The target is a six-bladed beta-propeller from a Chloroflexota bacterium.

Target sequence: MAPRRSVYVADYGNYRVQRFTSEGVFVSNWGTQGSGDGQFNSASGITIASDGNVYVSDYNNNRVQKFTEHGVYVVAWGTAGAGDGQFSATLGNVAVAPDGSVYVVDGGISRIQKFSEVP

Starting binder: MLSDSDIAGRLSFAWRNDEGNTFQFVLVIDKGGKRVEIAPINPPDDPPPPEEDLDELLRILLRIIRRRFPGIFRRIARRLYRFFRRLR

Computed backbone of the complex, before any changes:
């Protein structure tokens, strides 16, 4: 895996993620409005794991989606709610720790959830 | 934090430096483009970005914002420069 810098942008209002070079030059994008795999109902937060995989908070679908560094859908998890593994419909941020744990911030209920075994 | 009804644009950025560290931030532009908020997103125990990474991120943001919001670019750019100066 090349350690080339890439910039990923979750564009909330346009239901997509865009990838840029470290000089800000557009490379590619993915996403359309919807609830299917690789679709967004507002991509709100985004992070990059140390392995290059990309995690996107899918705001109105109450889920997080995982993609390869090239935007290929891997998996998604989450449903609407306040229980474990559930998310409210608000501005959510996602982060990945060096050990691979995924943290999801659910601002609607002021909660951070940790997922140590993300598929 | 602005409600969705107040937002003209929201861009969340993720970037890896040459050392493999990931940096995240969000840019929120209200209706009319008069308020620009930039918040770094720090997972637990992440160090703050080095100053040279902040310089590079600002350059990237300005290029993307010029493309995305050309009509109000200068207004947004002034707020971005002010915000990044305060982080130094």
């Amino acid at each position: 895996m090349a350690p080339r810098r890439s910039v990923y942008v979750a564009d909330y209002g346009n239901y997509r993620v865009q990838r840029f070079t470290s000089e800000g030059v557009f490379v590619s994008n993915w996403g359309t409005q919807g609830s299917g795999d690789g679709q967004f109902n507002s991509a709100s937060g985004i992070t990059i794991a140390s392995d290059g995989n990309v995690y996107v908070s899918d705001y109105n679908n109450n889920r997080v989606q995982k993609f390869t560094e090239h935007g290929v859908y891997v998996v998604a998890w989450g449903t609407a709610g306040a229980g474990d593994g559930q998310f409210s419909a608000t501005l959510g941020n996602v982060a990945v720790a060096p050990d691979g744990s995924v943290y999801v911030v659910d601002g609607g209920i002021s909660r951070i959830q940790k997922f140590s075994e993300v598929p | 934090m602005l409600s969705d009804s107040d937002i003209a644009g929201r861009l969340s950025f993720a970037w890896r430096n040459d050392e493999g560290n990931t940096f995240q931030f969000v840019l929120v532009i209200d209706k009319g483009g008069k308020r620009v908020e930039i918040a770094p997103i720090n997972p637990p125990d992440d160090p703050p970005p080095p100053e040279e990474d902040l310089d590079e991120l600002l350059r990237i943001l300005l290029r993307i914002i010029r493309r995305r919001f050309p009509g109000i670019f200068r207004r947004i750019a002034r707020r971005l420069y002010r915000f990044f100066r305060r982080l130094r």

Every structure and outcome described here is a computational prediction, and none comes from an assay.

## R10→L

Given R10→L, the binder will likely bind the target about as well as the starting design, which remains the running best. Position 10, on the binder's first strand, pairs through its backbone with target Y12 and rests against that residue. Leucine keeps both interactions and also touches target S44 and L91, so the arginine's charge seems dispensable here.

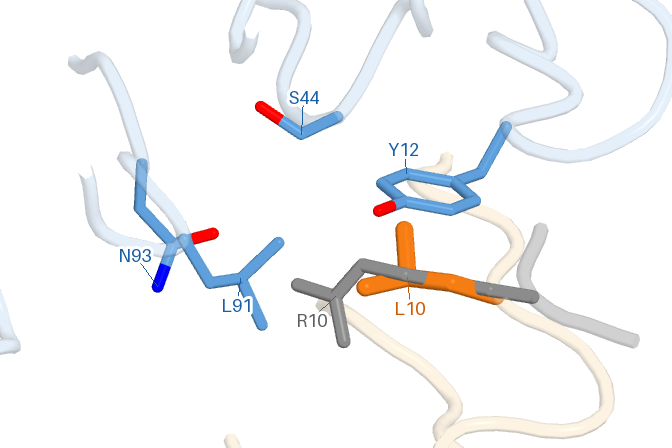
R10→L is shown near target Y12, S44 and L91, with the old side chain gray, the new one orange and target residues blue. These views use one predicted model apiece and draw its polar contacts as dashes; only those that persist from model to model count as bonds in the text.

## R16→Y

The R16→Y variant looks, in the prediction, like a worse binder than the running best. Further along the first strand, binder R16 lies against target I48 and S50 and hydrogen-bonds to the S50 backbone. Tyrosine retains only the I48 contact, probably because a rigid ring cannot follow the path of a long, flexible arginine. R16 stays.

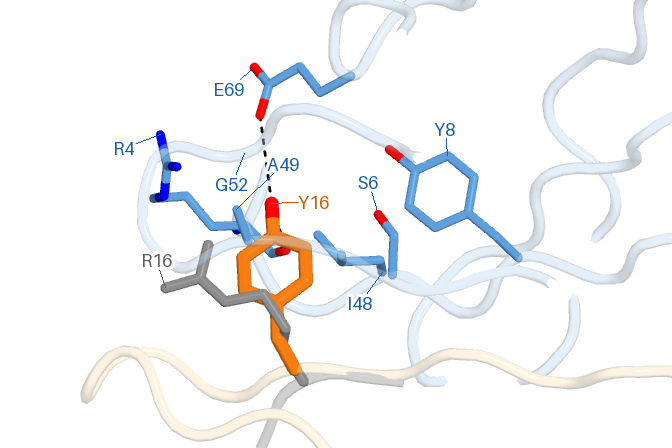
R16→Y is shown with target S6, Y8 and I48.

## Q24→R

Against the target, the Q24→R form is predicted to perform on a par with the running best, and it is not kept. On the binder's second strand, Q24 hydrogen-bonds to target T47 and the backbones of I46 and V94. Arginine gives up the backbone bonds, holds on to T47 and adds packing against target A95, apparently an even trade.

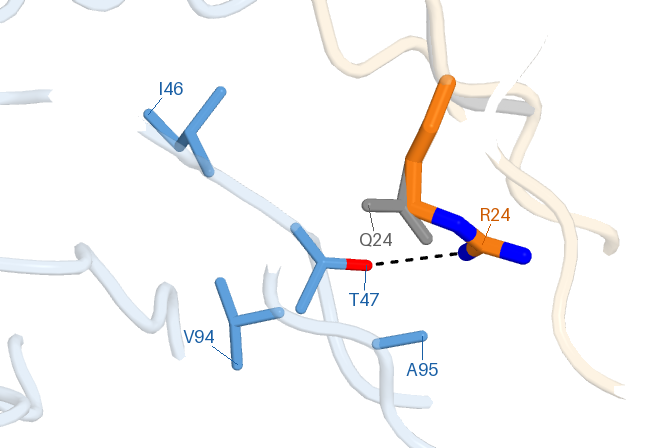
Q24→R is shown among target I46, T47, V94 and A95.

## I65→L

Next comes I65→L, whose computed binding is stronger than that of the running best, so it is carried forward. Neither side chain at this position in the binder's first helix makes steady contact with the target. Neighboring binder I64 gains a contact with target G24, while binder Q24 loses its bond to target T47. Leucine generally suits helices better than isoleucine and may help this one settle, but the contacts do not clearly explain the gain.

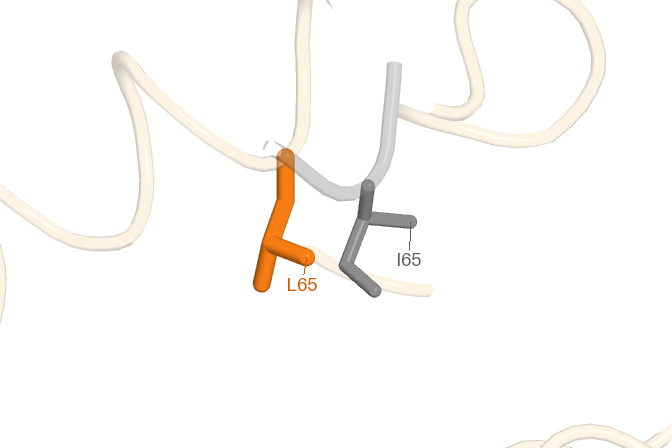
I65→L is shown with no target residue near enough to draw.

## D4→P

Following D4→P, the binder is expected to bind more tightly, and this variant becomes the running best. D4, in the binder's N-terminal loop, touches target Y12, whereas proline has no lasting target contact. The benefit is therefore presumably indirect, perhaps from stiffening the loop that leads into the first strand.

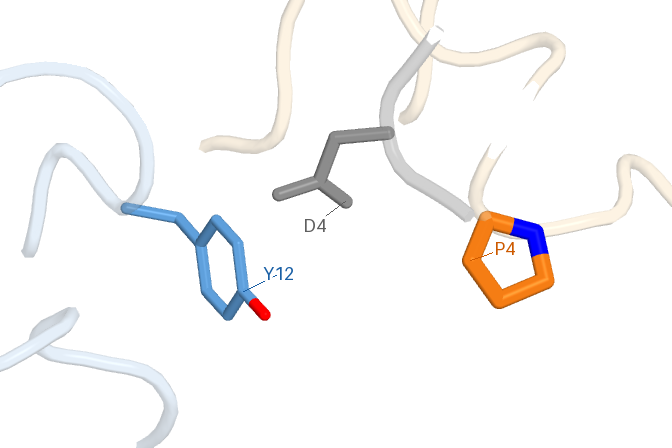
D4→P is shown beside target Y12.

## R10→M, A14→Q, R16→Y and I60→V

Let's take R10→M, A14→Q, R16→Y and I60→V together. They are predicted to hurt binding badly, and none is kept. On the first strand, M10 still pairs with target Y12 but drops a bond to the S44 backbone. Q14 adds hydrogen bonds to target T47 and I48 while losing alanine's packing on I46, and Y16 lets go of I48 and S50. In the helix, V60 keeps its contacts with target V7 and S22. R16→Y was already unfavorable alone, and a larger residue at 14 may add crowding, but the shares cannot be separated.

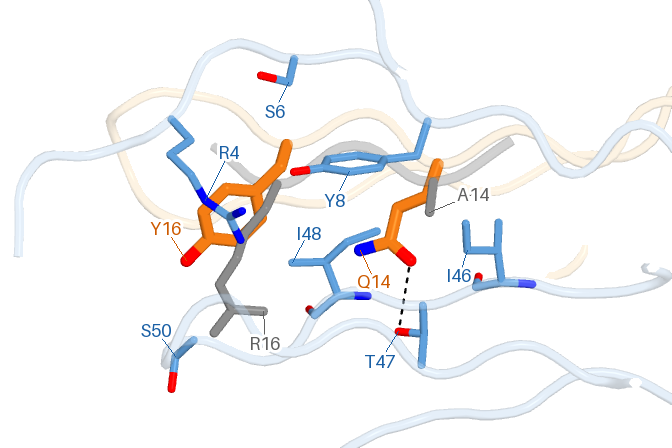
A14→Q and R16→Y are shown with target Y8, I46, T47, I48 and S50.

## L61→I and I64→D

With L61→I and I64→D, the binder will likely bind far worse, so the running best stands. Helix position 61 has no steady target contact in either form. Binder I64, however, covers target V7, F20 and G24, and aspartate retains only F20. Putting a carboxylate against this nonpolar patch is the more plausible cost, although L61→I could also disturb the helix.

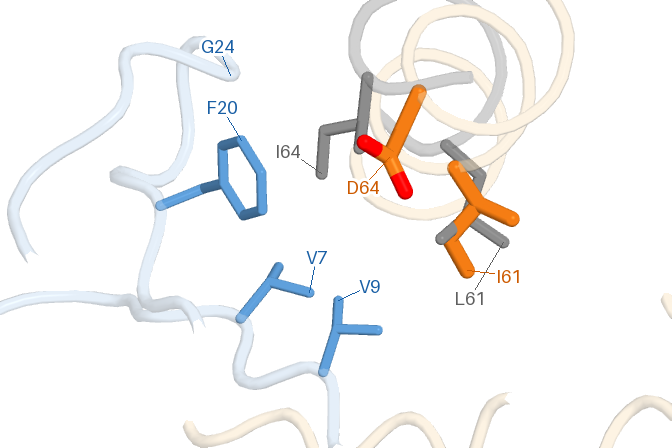
I64→D and L61→I are shown with target V7, V9, F20 and G24.

## R10→Y, W15→Y, E56→D and R68→K

The variant with R10→Y, W15→Y, E56→D and R68→K is modelled as a worse binder than the running best and is set aside. Binder D56 and K68 preserve the helix's salt bridges to target R5 and D11, respectively. Y10 keeps its pairing with target Y12 but loses the bond to the S44 backbone. Y15 only grazes the target, where tryptophan lay against R5 and V7 and bonded to the R5 backbone. Several small losses may add up, and no single mutation can be blamed.

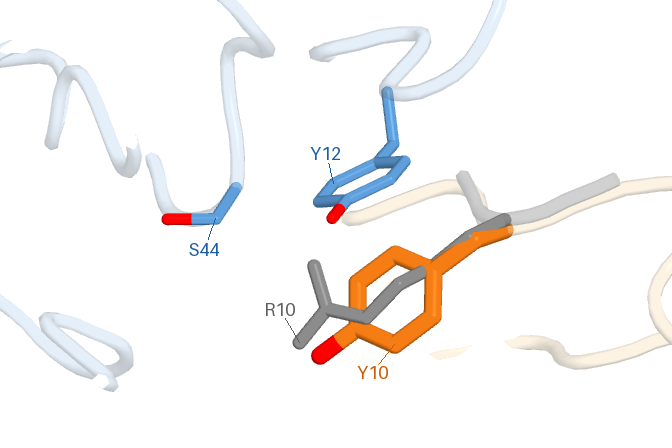
R10→Y is shown with target Y12 and S44.

## A14→Y and Q24→Y

The A14→Y, Q24→Y form is predicted to perform far worse than the running best and is dropped. Binder Y14 still pairs with target Y8 but no longer touches I46. Binder Y24 exchanges bonds to the target I46 and V94 backbones for contact with T47. Binder R16 and T22 also lose their hold on target I48. Both rings arrive at the same stretch of target strand, and I suspect there is too little room for them.

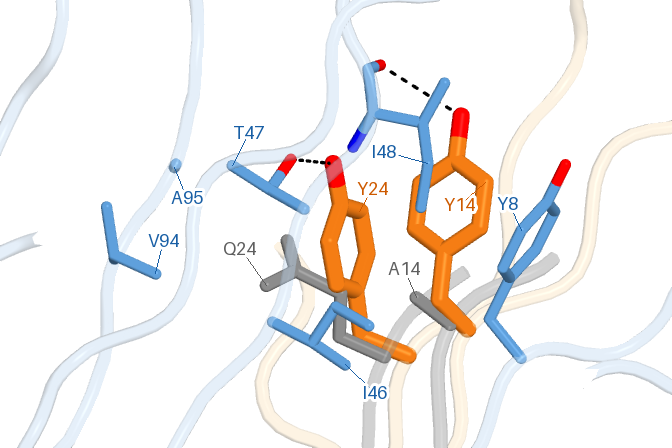
A14→Y and Q24→Y are shown around target Y8, I46, T47 and I48.

## G71→R

For G71→R, computed binding is on par with that of the running best, and the glycine stays. This binder loop position makes no steady contact with the target before or after the mutation, so the added charge appears to find no partner there.

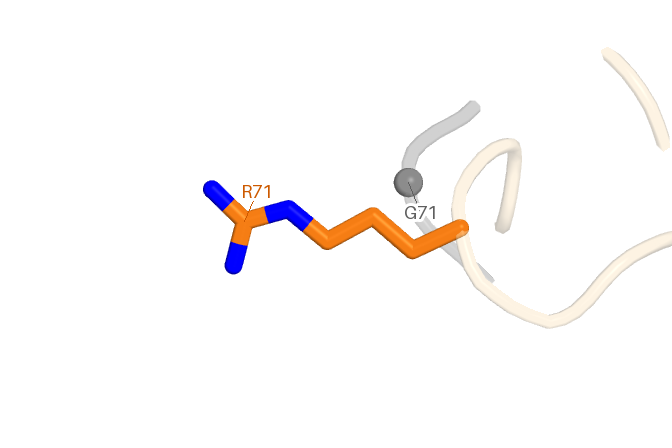
G71→R is shown with no target residue within drawing range.

## T22→V, I41→V, R68→N and F83→L

After T22→V, I41→V, R68→N and F83→L, the binder is expected to bind less tightly, and the set is not retained. On the second strand, valine lacks the hydroxyl of T22, and the bond to the target I48 backbone disappears. The shorter V41, in a loop, no longer reaches target N93. N68 forfeits the salt bridge to target D11, settling instead against F20 and bonding to the G24 backbone. Position 83, in the second helix, stays off the interface. Any of the lost interactions could contribute.

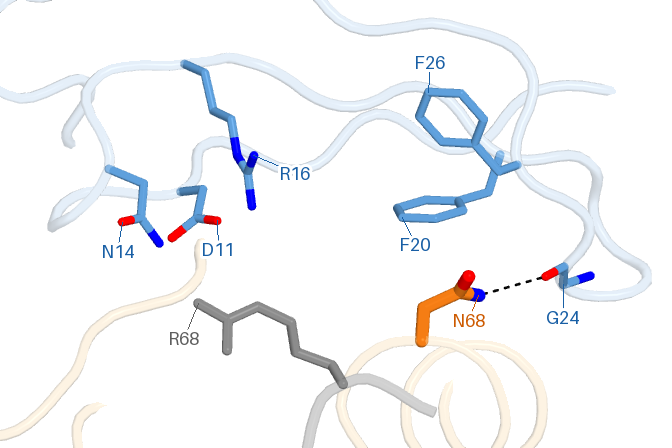
R68→N is shown with target D11, F20 and G24.

## F13→I and D18→E

Consider F13→I with D18→E. The pair is predicted to hurt binding and is not kept. On the first strand, isoleucine touches target V9 as phenylalanine did, though it offers less nonpolar surface. In the following binder loop, E18 still lies against target R5 but lacks the salt bridge that D18 made. Either mutation might be responsible.

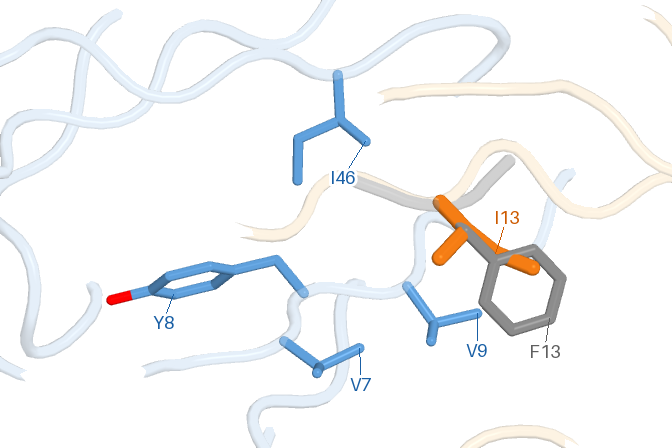
F13→I is shown near target V7, Y8, V9 and I46.

## R68→N

Given R68→N alone, the binder will likely bind far worse, so arginine stays. Binder R68 forms a salt bridge with target D11, despite the like charge of target R16 nearby. The short, neutral asparagine makes no steady contact, and binder I64 also loses touch with target G24. The bridge probably anchors this end of the helix. The earlier variant containing N68 suffered less, perhaps because its asparagine found substitute contacts.

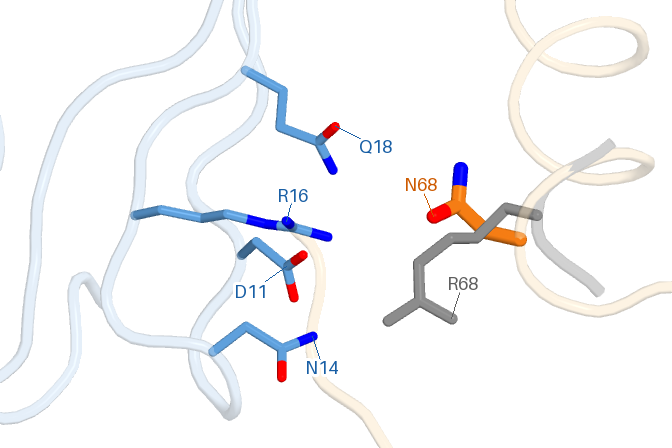
R68→N is shown with target D11, N14, R16 and Q18.

## F13→I and A14→P

The F13→I, A14→P variant looks far worse than the running best in the prediction and is discarded. It cannot be placed on the target with confidence, so there are no new contacts to read. In the running best, binder F13 rests on target V9 and binder A14 pairs with the target Y8 backbone. Proline has no amide hydrogen to donate and fits poorly within a strand, so it probably breaks that pairing, though F13→I may contribute.

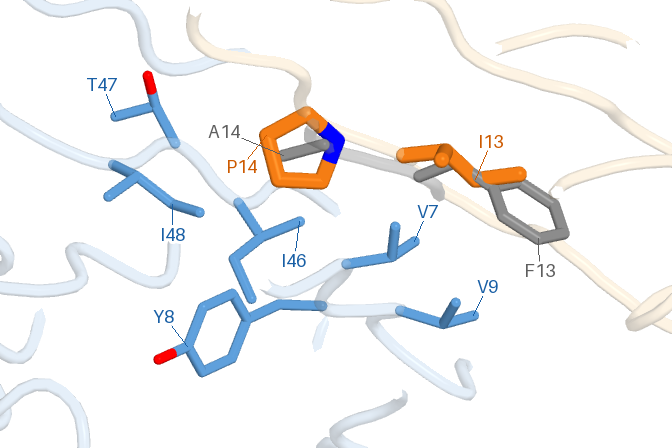
A14→P and F13→I are shown with target Y8, V9, I46, T47 and I48.

## S12→R

The S12→R form is computed to perform far worse than the running best and is not adopted. Like serine, arginine pairs with the target A10 backbone and bonds to the S44 backbone, and it even adds packing on S44. The contacts thus do not explain the loss. My inference is that this spot in the first strand is too confined for a long, charged side chain.

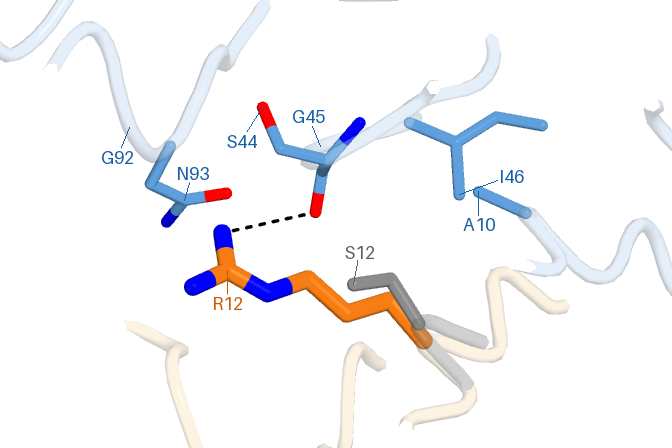
S12→R is shown among target A10, S44, G45 and I46.

## W15→F, Q24→N, P43→I and I60→A

Here we assess W15→F, Q24→N, P43→I and I60→A, whose combined binding is predicted to be stronger, making this the running best. Binder P43 had no steady target contact, whereas isoleucine reaches from that loop onto target A95, V96, A97 and Y103. N24 keeps the bond to the target I46 backbone, loses the one to V94, bonds to T47 and touches A95. F15 merely brushes the target, and A60 exchanges target V7 and S22 for E23. The new nonpolar packing at 43 is an attractive explanation, but it is not tested alone.

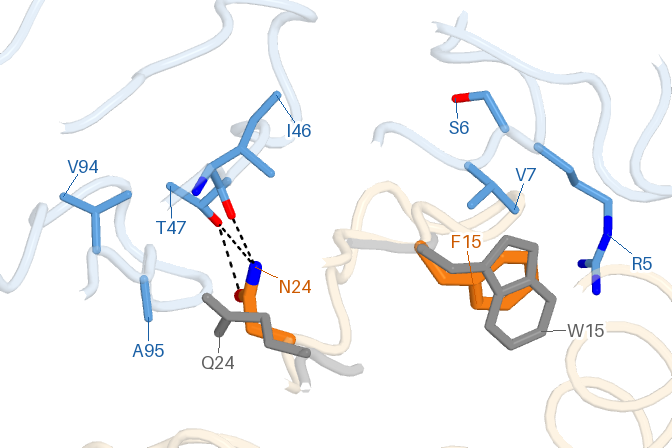
Q24→N and W15→F are shown with target R5, V7, I46, T47 and A95.

## R10→Q and I64→A

Following R10→Q and I64→A, the binder is expected to bind much less tightly, and neither is kept. Binder Q10 still pairs with target Y12 but loses arginine's packing on S44 and its hydrogen bond to N93. Binder A64 touches target F20 but no longer G24. Since leucine was tolerated at 10 in an earlier background, I lean toward the lost nonpolar bulk at 64 as the larger cost.

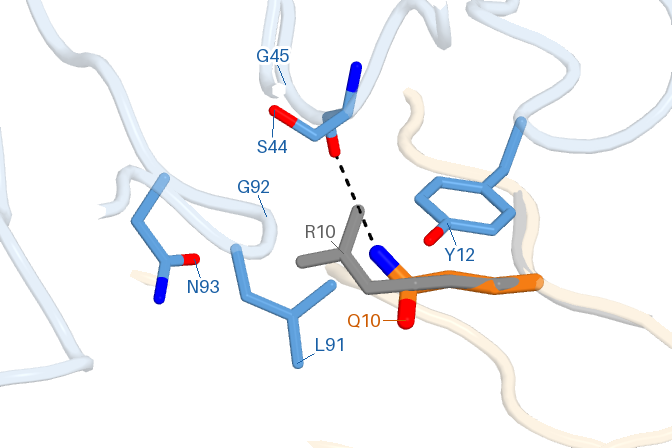
R10→Q is shown with target Y12, S44 and N93.

## S12→A and P44→L

Let's turn to S12→A with P44→L. Together they are predicted to help binding, and both are carried forward. Binder A12 keeps the pairing with target A10 and the packing on G45, giving up serine's bond to the I46 backbone. In the loop, binder P44 touched only target Y103, while leucine covers A95 and A97 too. Neighboring binder I43 shifts from target A97 toward N93 and V94. Broader nonpolar coverage and a snug alanine could each contribute.

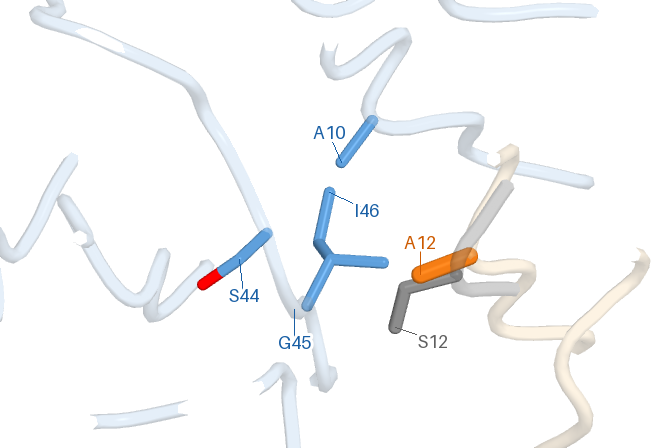
S12→A is shown with target A10, S44, G45 and I46.

## D18→E

With D18→E alone, the binder will likely bind about as well as the running best, so aspartate stays. Binder E18 remains against target R5 but loses the salt bridge, perhaps cheaply because binder D53 and E56 engage the same arginine in the running best. This points toward F13→I as the trouble in the earlier pairing with D18→E, although the background has since changed.

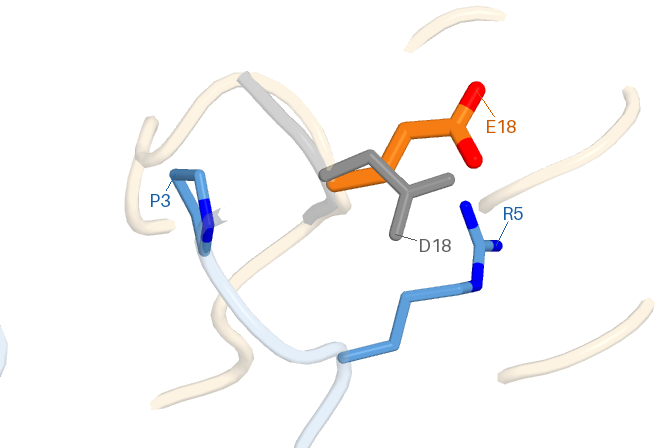
D18→E is shown near target P3 and R5.

## The final design

The best design overall carries D4→P, S12→A, W15→F, Q24→N, P43→I, P44→L, I60→A and I65→L. Its interface is modelled with confidence, and its predicted binding is far better than that of the starting design.

Final sequence: MLSPSDIAGRLAFAFRNDEGNTFNFVLVIDKGGKRVEIAPINILDDPPPPEEDLDELLRALLRILRRRFPGIFRRIARRLYRFFRRLR

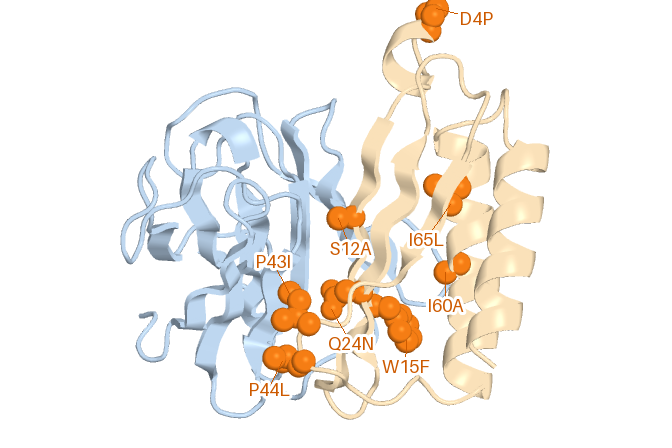
The final complex is shown with the target pale blue, the binder pale orange and the side chains that differ from the start as orange spheres.

## What this target wants

The predictions favor a binder strand whose positions 10, 12, 14 and 16 pair backbone to backbone with target Y12, A10, Y8 and S6. Position 10 accepts arginine or leucine, while 12 and 14 do best small, with alanine facing target G45 and I46 to I48. Phenylalanine appears preferable at 13, over target V9, as does arginine at 16, reaching toward S50. On the second strand, polar T22 and N24 supply hydrogen bonds to target I46, T47 and I48, though 24 allows some variety.

Around that core, the models favor aliphatic side chains at binder 41, 43 and 44, covering target N93 to A97 and Y103. The first helix does best with a sizable hydrophobe at 64 against target F20, a long positive side chain at 68 for target D11, and acids at 53 and 56 near target R5. Proline at 4 and leucine at 65 also help predicted binding without steadily touching the target.

The changes to avoid are arginine at 12, tyrosine at 16 and asparagine at 68, each predicted to hurt on its own. Bulk or proline at 14, and a small or charged residue at 64, also look unfavorable, though these are seen only alongside other mutations.